# Interface mutations in a minibinder against a Paenibacillus thioredoxin family protein

Target, a thioredoxin family protein from Paenibacillus: MRERNQQELRRDIWEGCRLAVLVYTPMCGTCAVAKKMLEIVGHMLQEDIIVQSNINTIPDLVQEYRISSVPALLLFNGESSEPKVIYKMESVQNLLEQIRGVCR

Starting minibinder: PDDWIDRFAEAYEDNEDPELVEILLSKIRRVAEDAENGKLEGFDYSRFKKLMELLAEEDFMSIEETIDILDDVIDQAQ

Co-folded model of the target and the binder:
Amino acid sequence: MRERNQQELRRDIWEGCRLAVLVYTPMCGTCAVAKKMLEIVGHMLQEDIIVQSNINTIPDLVQEYRISSVPALLLFNGESSEPKVIYKMESVQNLLEQIRGVCR
Amino acid sequence: PDDWIDRFAEAYEDNEDPELVEILLSKIRRVAEDAENGKLEGFDYSRFKKLMELLAEEDFMSIEETIDILDDVIDQAQ
Repeated sequence: MRERNQQELRRDIWEGCRLAVLVYTPMCGTCAVAKKMLEIVGHMLQEDIIVQSNINTIPDLVQEYRISSVPALLLFNGESSEPKVIYKMESVQNLLEQIRGVCR
Repeated sequence: PDDWIDRFAEAYEDNEDPELVEILLSKIRRVAEDAENGKLEGFDYSRFKKLMELLAEEDFMSIEETIDILDDVIDQAQ
């Protein structure tokens, strides 16, 4: 899963990329589980649209999108710079459906 | 693909419905063979191996969820 910093994310968002961003912190157990779920989802998708970002590297985006906790999944559909934000990592199939529903 | 079939058979041997285990193993074989033969657009054997490694190592998924994942791979490639 590719790592993205704030500059890289802003570029991808500005360019209108369809993107799923896992926002995490190091040494976070629920983030580690979310990452494993999203790695499985990524291998089921035909596009490489899932990336990760350490919340400490994206302070402006945290404020802009009002990210309140980790793990958080930001879904950009390529039409708007404002993502759908998901905090509940319920299952692989639920995350797959959410990503396909927004980023497609 | 026989390595993965043996691993998953052992992993689900004691605690699952034998019919579900047979379904799972049949789907693993189908996906492995189709990926190897180039029949799955965007899902080659390299991706199959990575997916199987992830599914074999994680603890949060049921056999039904694993079957559903393999079904999704089959359905998306058609």

All complexes were computer models, and the binding outcomes were predicted from them rather than measured.

## Binder helix 3 and target Ile40

Carrying leucine 51 to phenylalanine, leucine 54 to glutamate and leucine 55 to isoleucine, the binder was predicted to be far weaker than the starting design. In helix 3, Leu54 had rested against target Glu39, Ile40 and His43, Leu55 had met Ile40, and Leu51 had grazed Ile40 and His43. The variant could not be placed reliably, and the parent sequence, meaning the best design so far, stayed unchanged.

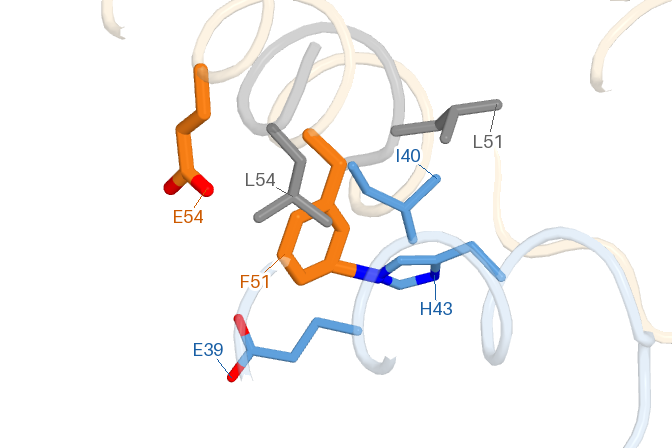
Leucine 54 to glutamate and leucine 51 to phenylalanine (old side chains gray, new orange) beside target Glu39, Ile40 and His43 (blue). Only one of the repeated predictions is pictured each time, with dashes for its possible hydrogen bonds; the text follows the consensus of the predictions, so the two can differ.

With leucine 55 to arginine, the binder was expected to bind far less readily, and no dependable complex emerged. Leu55 had lain against target Ile40, a hydrophobic surface that probably suited a long, charged side chain poorly.

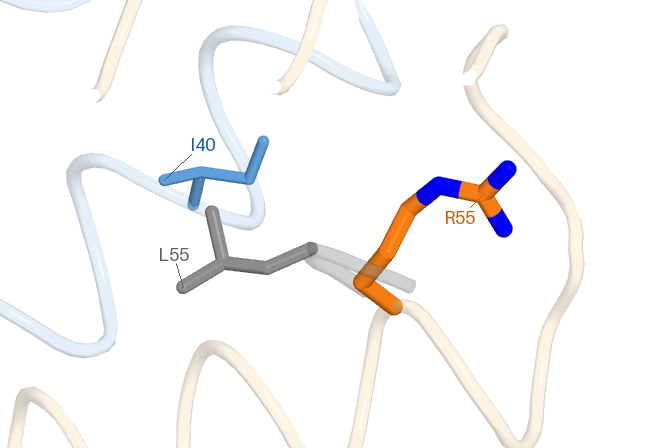
Leucine 55 to arginine beside target Ile40.

Modelling of leucine 51 to phenylalanine alone placed it far below the parent sequence, with its position on the target uncertain. Although Leu51 had only brushed target Ile40 and His43, there may have been too little room for an aromatic ring.

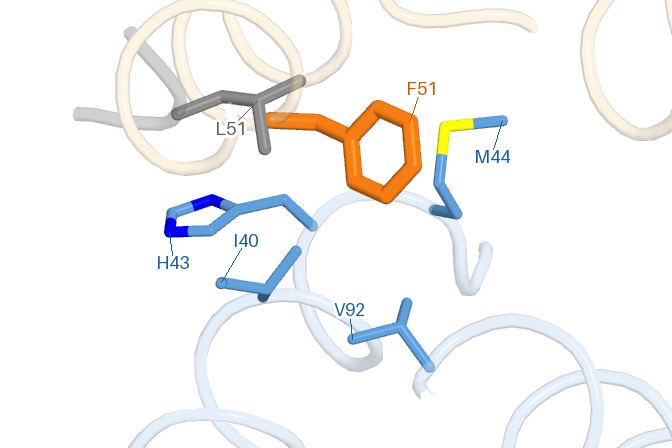
Leucine 51 to phenylalanine with target Ile40, His43, Met44 and Val92.

After glutamate 58 to methionine and aspartate 68 to glutamate, the predicted interaction was essentially undisturbed. Met58 leaned on target Lys36 and Ile40, where Glu58 had only grazed Ile40, and binder Leu51 also settled against Ile40. In helix 4, however, Glu68 lost the packing and backbone hydrogen bond of Asp68 with target Gln93. The effects may have cancelled, and neither mutation was kept.

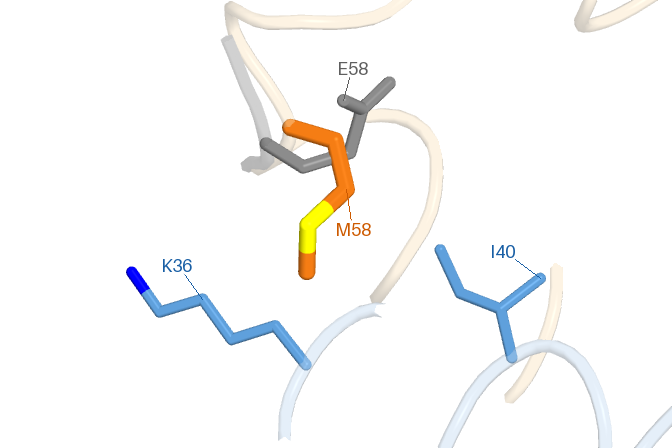
Glutamate 58 to methionine beside target Lys36 and Ile40.

Following leucine 51 to serine, the binder was expected to bind less tightly than the parent sequence, and its placement was unreliable. Both a small polar residue and a large aromatic one had now fared worse, suggesting that a medium aliphatic side chain mattered more than its faint contacts with target Ile40 and His43 implied.

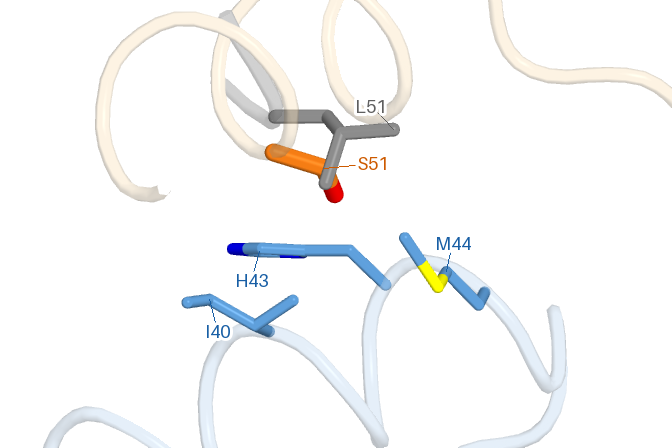
Leucine 51 to serine with target Ile40, His43 and Met44.

## The binder loop between helices 3 and 4, and its flanks

The variant with methionine 61 to leucine and aspartate 68 to asparagine was predicted to engage the target more strongly, and it became the parent sequence. Met61 had packed against target Val92, whereas Leu61 just reached Ile40 and Val92. Asn68 kept only a light touch on target Gln93, without the backbone hydrogen bond. Binder Leu51 gained packing on target Ile40 as Leu54 lost it, and binder Lys50 came away from target His43. These mostly reduced contacts did not explain the gain.

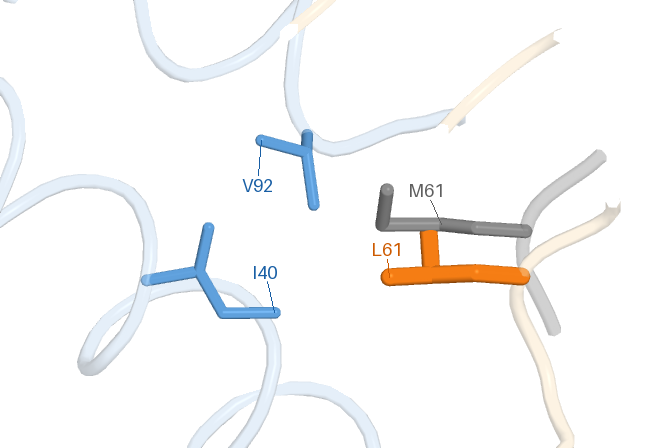
Methionine 61 to leucine beside target Ile40 and Val92.

Carrying phenylalanine 60 to glutamine, isoleucine 69 to histidine and aspartate 72 to tyrosine, the binder was computed to be weaker than the parent sequence. Phe60 had covered target Lys36, Met37 and Ile40, but Gln60 met only Ile40. His69 retained target Met44 and lost Val92, while Tyr72 gave up Met44 and the salt bridge to target Arg100. New contacts with target His43 and Gln46 apparently did not offset the lost hydrophobic packing and charge pairing.

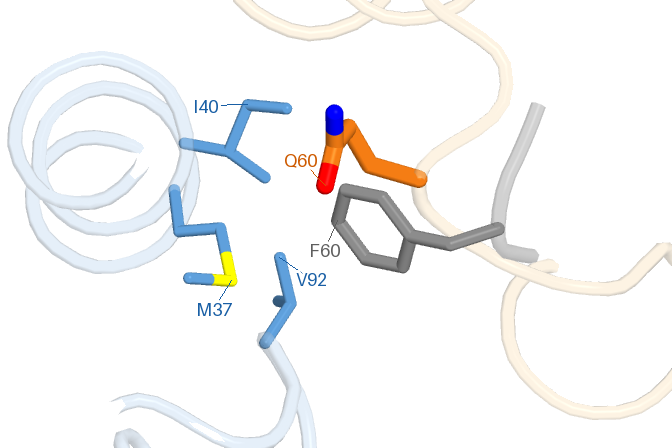
Phenylalanine 60 to glutamine with target Met37, Ile40 and Val92, the old binder laid onto the new pose.

With isoleucine 23 to arginine, leucine 55 to isoleucine, glutamate 58 to glutamine and phenylalanine 60 to isoleucine, the modelled binder bound more readily, and all four were carried forward. Gln58 traded a salt bridge with target Lys36 for a hydrogen bond to Glu39, while lying against Lys36 and Ile40. A neutral amide can donate such a bond to a carboxylate, which glutamate would repel. Ile55 and Ile60 preserved their predecessors' contacts, and Arg23 made no steady one. Binder Leu54 and Leu61 gained packing on target Ile40, and Leu61 on Val92, although binder Arg47 lost contacts with target Gly42 and His43. No single mutation could be credited.

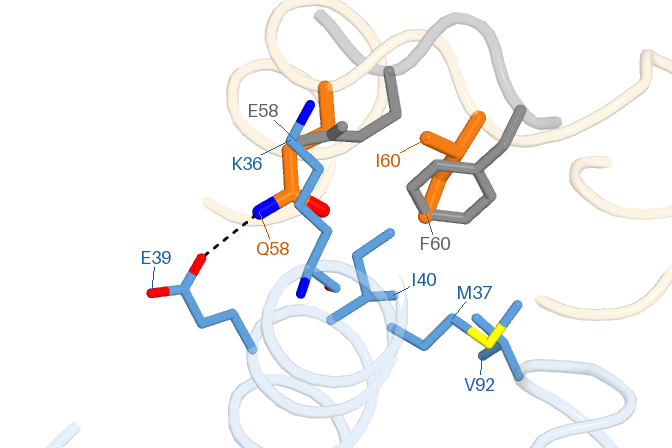
Phenylalanine 60 to isoleucine and glutamate 58 to glutamine with target Lys36, Met37, Glu39, Ile40 and Val92.

The prediction for leucine 61 to phenylalanine placed it far below the parent sequence. The ring kept target Ile40 and Val92 and added Met37, but neighbouring binder Ile60 lost both Met37 and Ile40. The larger side chain probably crowded its neighbour off their shared patch.

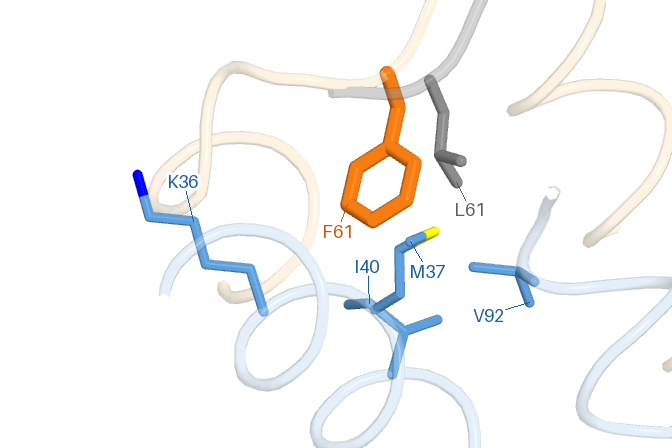
Leucine 61 to phenylalanine with target Lys36, Met37, Ile40 and Val92.

Due to glutamine 58 to asparagine, the computed interaction was severely undermined. Shorter by one methylene, Asn58 still met target Lys36 but lost Ile40 and the hydrogen bond to Glu39. Binder Leu61 also left Ile40, although contacts with target Gly42 and His43 returned. Reach seemed to matter in this sequence background.

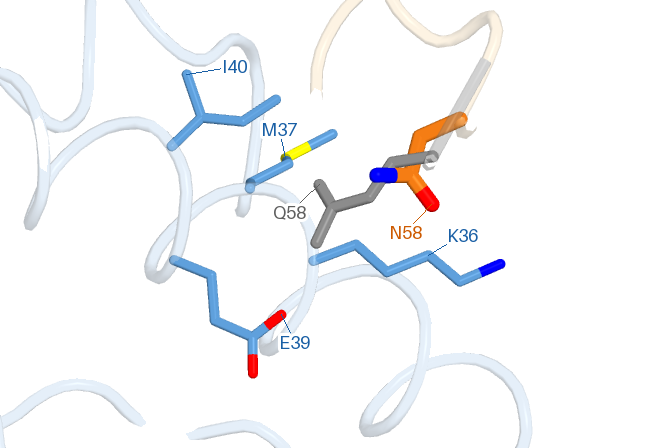
Glutamine 58 to asparagine with target Lys36, Met37, Glu39 and Ile40.

## Binder helix 4 and the periphery

Following isoleucine 69 to leucine, the binder was expected to bind more tightly, and the mutation was retained. Leu69 sat against target Met44 and Val92, as Ile69 had, and binder Val73 now reached Met44 too. Moving the side chain's branch away from the backbone may have let helix 4 fit this hydrophobic surface more closely.

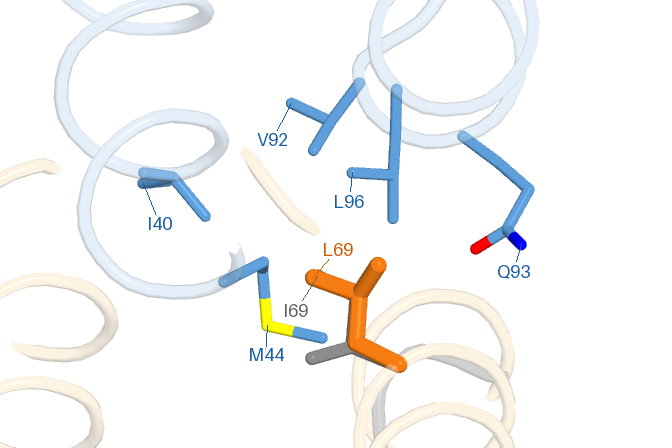
Isoleucine 69 to leucine with target Ile40, Met44, Val92, Gln93 and Leu96.

The variant with alanine 35 to valine, glutamate 41 to lysine, aspartate 59 to glycine and aspartate 72 to glutamate was predicted to engage the target far less strongly than the parent sequence. Glu72 kept the salt bridge to target Arg100, hydrogen-bonded to Gln93 and met Leu96, but it left Met44 and approached the like-charged Glu97. Binder positions 35 and 59 still made no steady contact, and position 41 still only grazed target Gln46. Charge repulsion or a loop loosened by glycine could have contributed, but this step isolated neither.

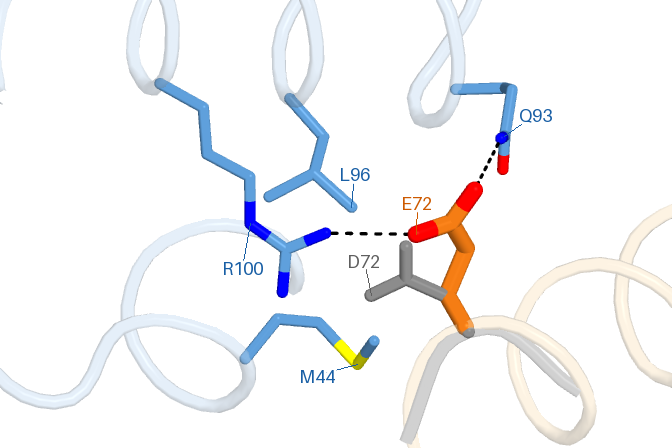
Aspartate 72 to glutamate with target Met44, Gln93, Leu96 and Arg100.

Carrying leucine 20 to alanine, the binder was predicted to be much like the parent sequence. Neither residue at this helix 2 position contacted the target consistently, and the mutation was not kept.

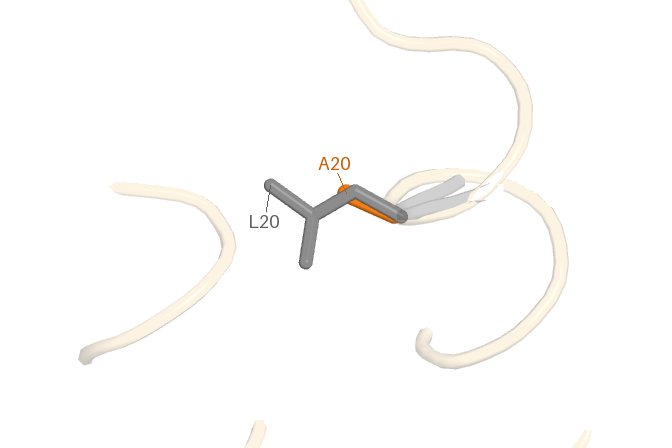
Leucine 20 to alanine, with no target residue near enough to draw.

## Binder helix 3 and the surrounding contacts

With phenylalanine 43 to tryptophan, leucine 54 to alanine and glutamine 58 to asparagine, the modelled binder bound more readily and became the parent sequence. Binder Phe43 had skimmed target His43, whereas the larger Trp43 lay against Met44. Ala54 kept only target His43, losing Glu39 and Ile40. Asn58 lacked the hydrogen bond to target Glu39 but this time held both Lys36 and Ile40. Binder Asp72 gained a hydrogen bond to target Gln93, and binder Gln76 left target Arg100. Since Asn58 alone had been costly, its companions probably compensated or changed what that position needed.

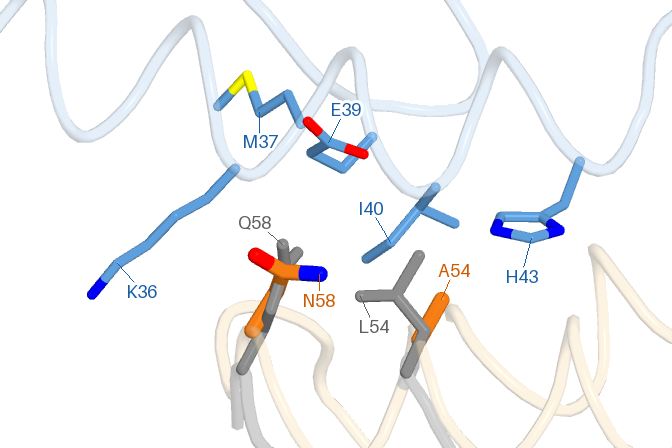
Glutamine 58 to asparagine and leucine 54 to alanine with target Lys36, Met37, Glu39, Ile40 and His43.

Modelling of isoleucine 55 to valine, leucine 61 to asparagine and aspartate 72 to glutamine placed the variant far below the parent sequence. Val55 still met target Ile40, but polar Asn61 hardly reached Ile40 and Val92, where leucine had packed. Neutral Gln72 kept the hydrogen bond to target Gln93 while losing Met44 and the Arg100 salt bridge. Either of the last two mutations could plausibly have driven the drop.

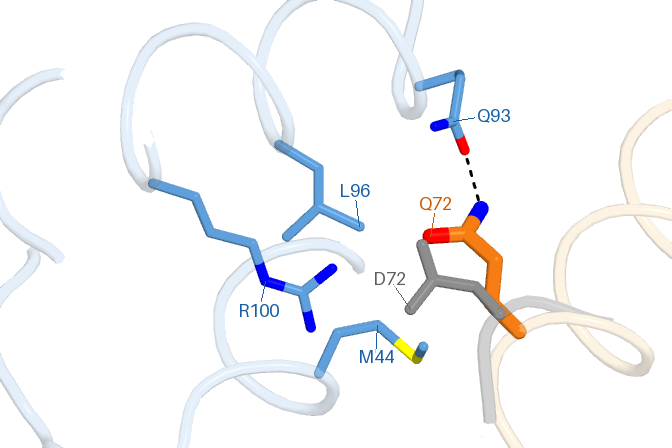
Aspartate 72 to glutamine with target Met44, Gln93, Leu96 and Arg100.

After alanine 9 to arginine, lysine 50 to arginine and asparagine 58 to glutamine, the computed interaction was largely undisturbed, and the parent sequence stood. Position 9 still had no steady target contact, and Arg50, like Lys50, only brushed target His43. Gln58 added packing on target Glu39 to that on Lys36 and Ile40.

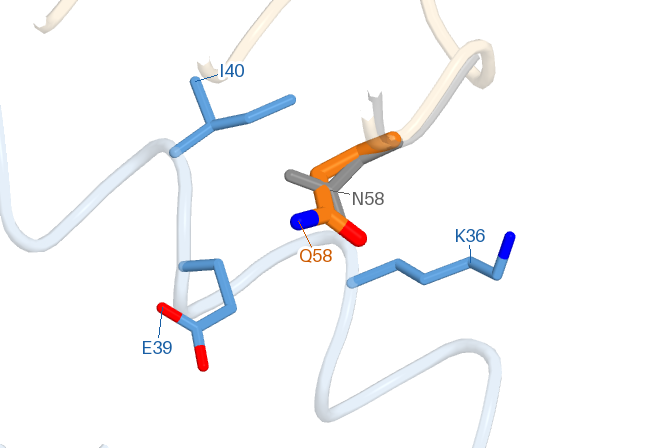
Asparagine 58 to glutamine beside target Lys36, Glu39 and Ile40.

Following asparagine 58 to glutamine alone, the binder was expected to bind about as tightly as the parent sequence, which was retained. Gln58 again added target Glu39 to its contacts, but without its earlier hydrogen bond. With binder Trp43 and Ala54 present, the longer amide offered no evident advantage.

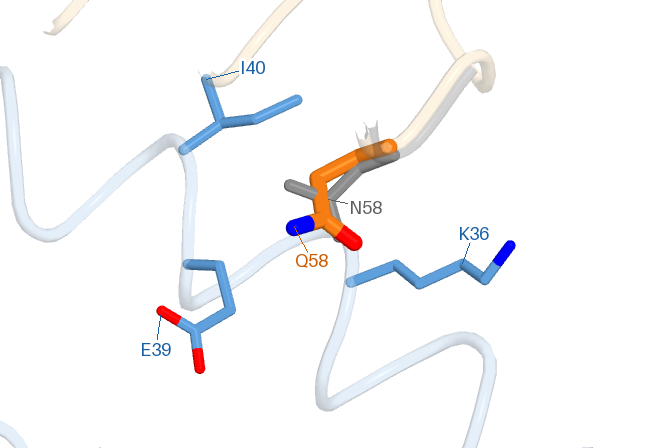
Asparagine 58 to glutamine with target Lys36, Glu39 and Ile40.

The variant with arginine 47 to lysine, lysine 50 to methionine, leucine 51 to valine and aspartate 72 to proline was predicted to engage the target far less strongly than the parent sequence. Arg47 had hydrogen-bonded to the backbone of target His43 and Leu45, whereas Lys47 bonded to that of Met44. Met50 settled on target His43, and Val51 retained His43 and Met44. Pro72 lost target Met44, Gln93 and Arg100, and binder Val73 also left Met44. Proline may have distorted helix 4, though this step did not isolate it.

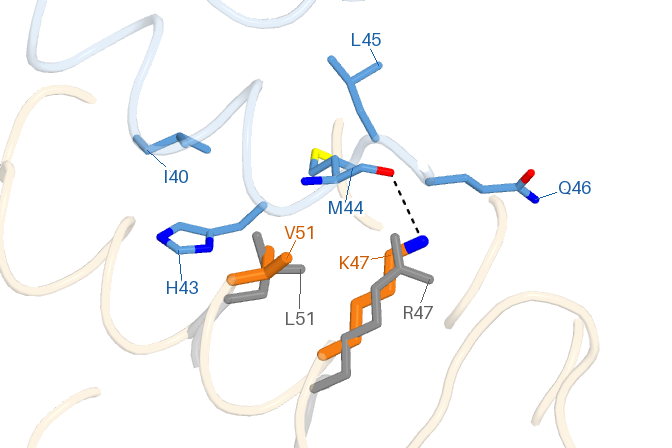
Arginine 47 to lysine and leucine 51 to valine with target Ile40, His43, Met44, Leu45 and Gln46.

## The whole interface

The best design came from the step that introduced Trp43, Ala54 and Asn58. It also carried Arg23, Ile55, Ile60, Leu61, Asn68 and Leu69, and was predicted to bind far better than the starting design, through a confidently modelled interface.

Final sequence: PDDWIDRFAEAYEDNEDPELVERLLSKIRRVAEDAENGKLEGWDYSRFKKLMEAIAENDILSIEETINLLDDVIDQAQ

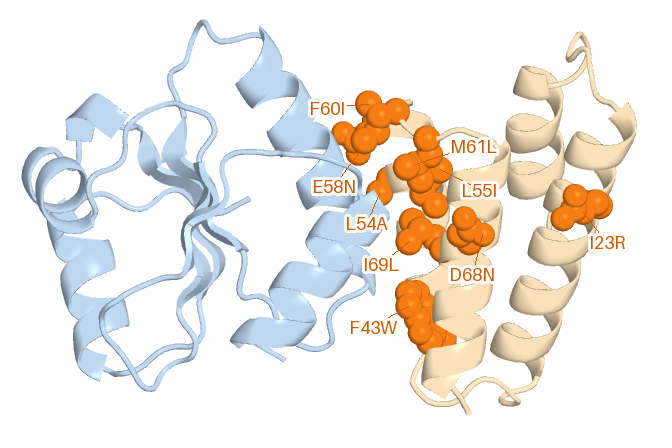
The final complex, with the target pale blue, the binder pale orange and side chains that differ from the start as orange spheres.

The predictions favored medium aliphatic side chains over the target's hydrophobic surface of Met37, Ile40, Met44 and Val92, supplied by binder Leu51, Ile55, Ile60, Leu61, Leu69 and Val73. Binder Trp43 on target Met44 and Ala54 on target His43 were favored as part of a combination. Around this core, binder Arg47 and Gln76 hydrogen-bonded to the target backbone, and the short, acidic Asp72 paired with target Arg100 and Gln93. Binder position 58 suited an amide, with glutamine preferred alongside Phe43 and Leu54, and either length accepted alongside Trp43 and Ala54.

The predictions disfavored phenylalanine at binder positions 51 and 61, serine at 51 and arginine at 55. Polar residues at 60, 61 and 69 and replacements of Asp72 also fared poorly, though these were tested only together with other mutations.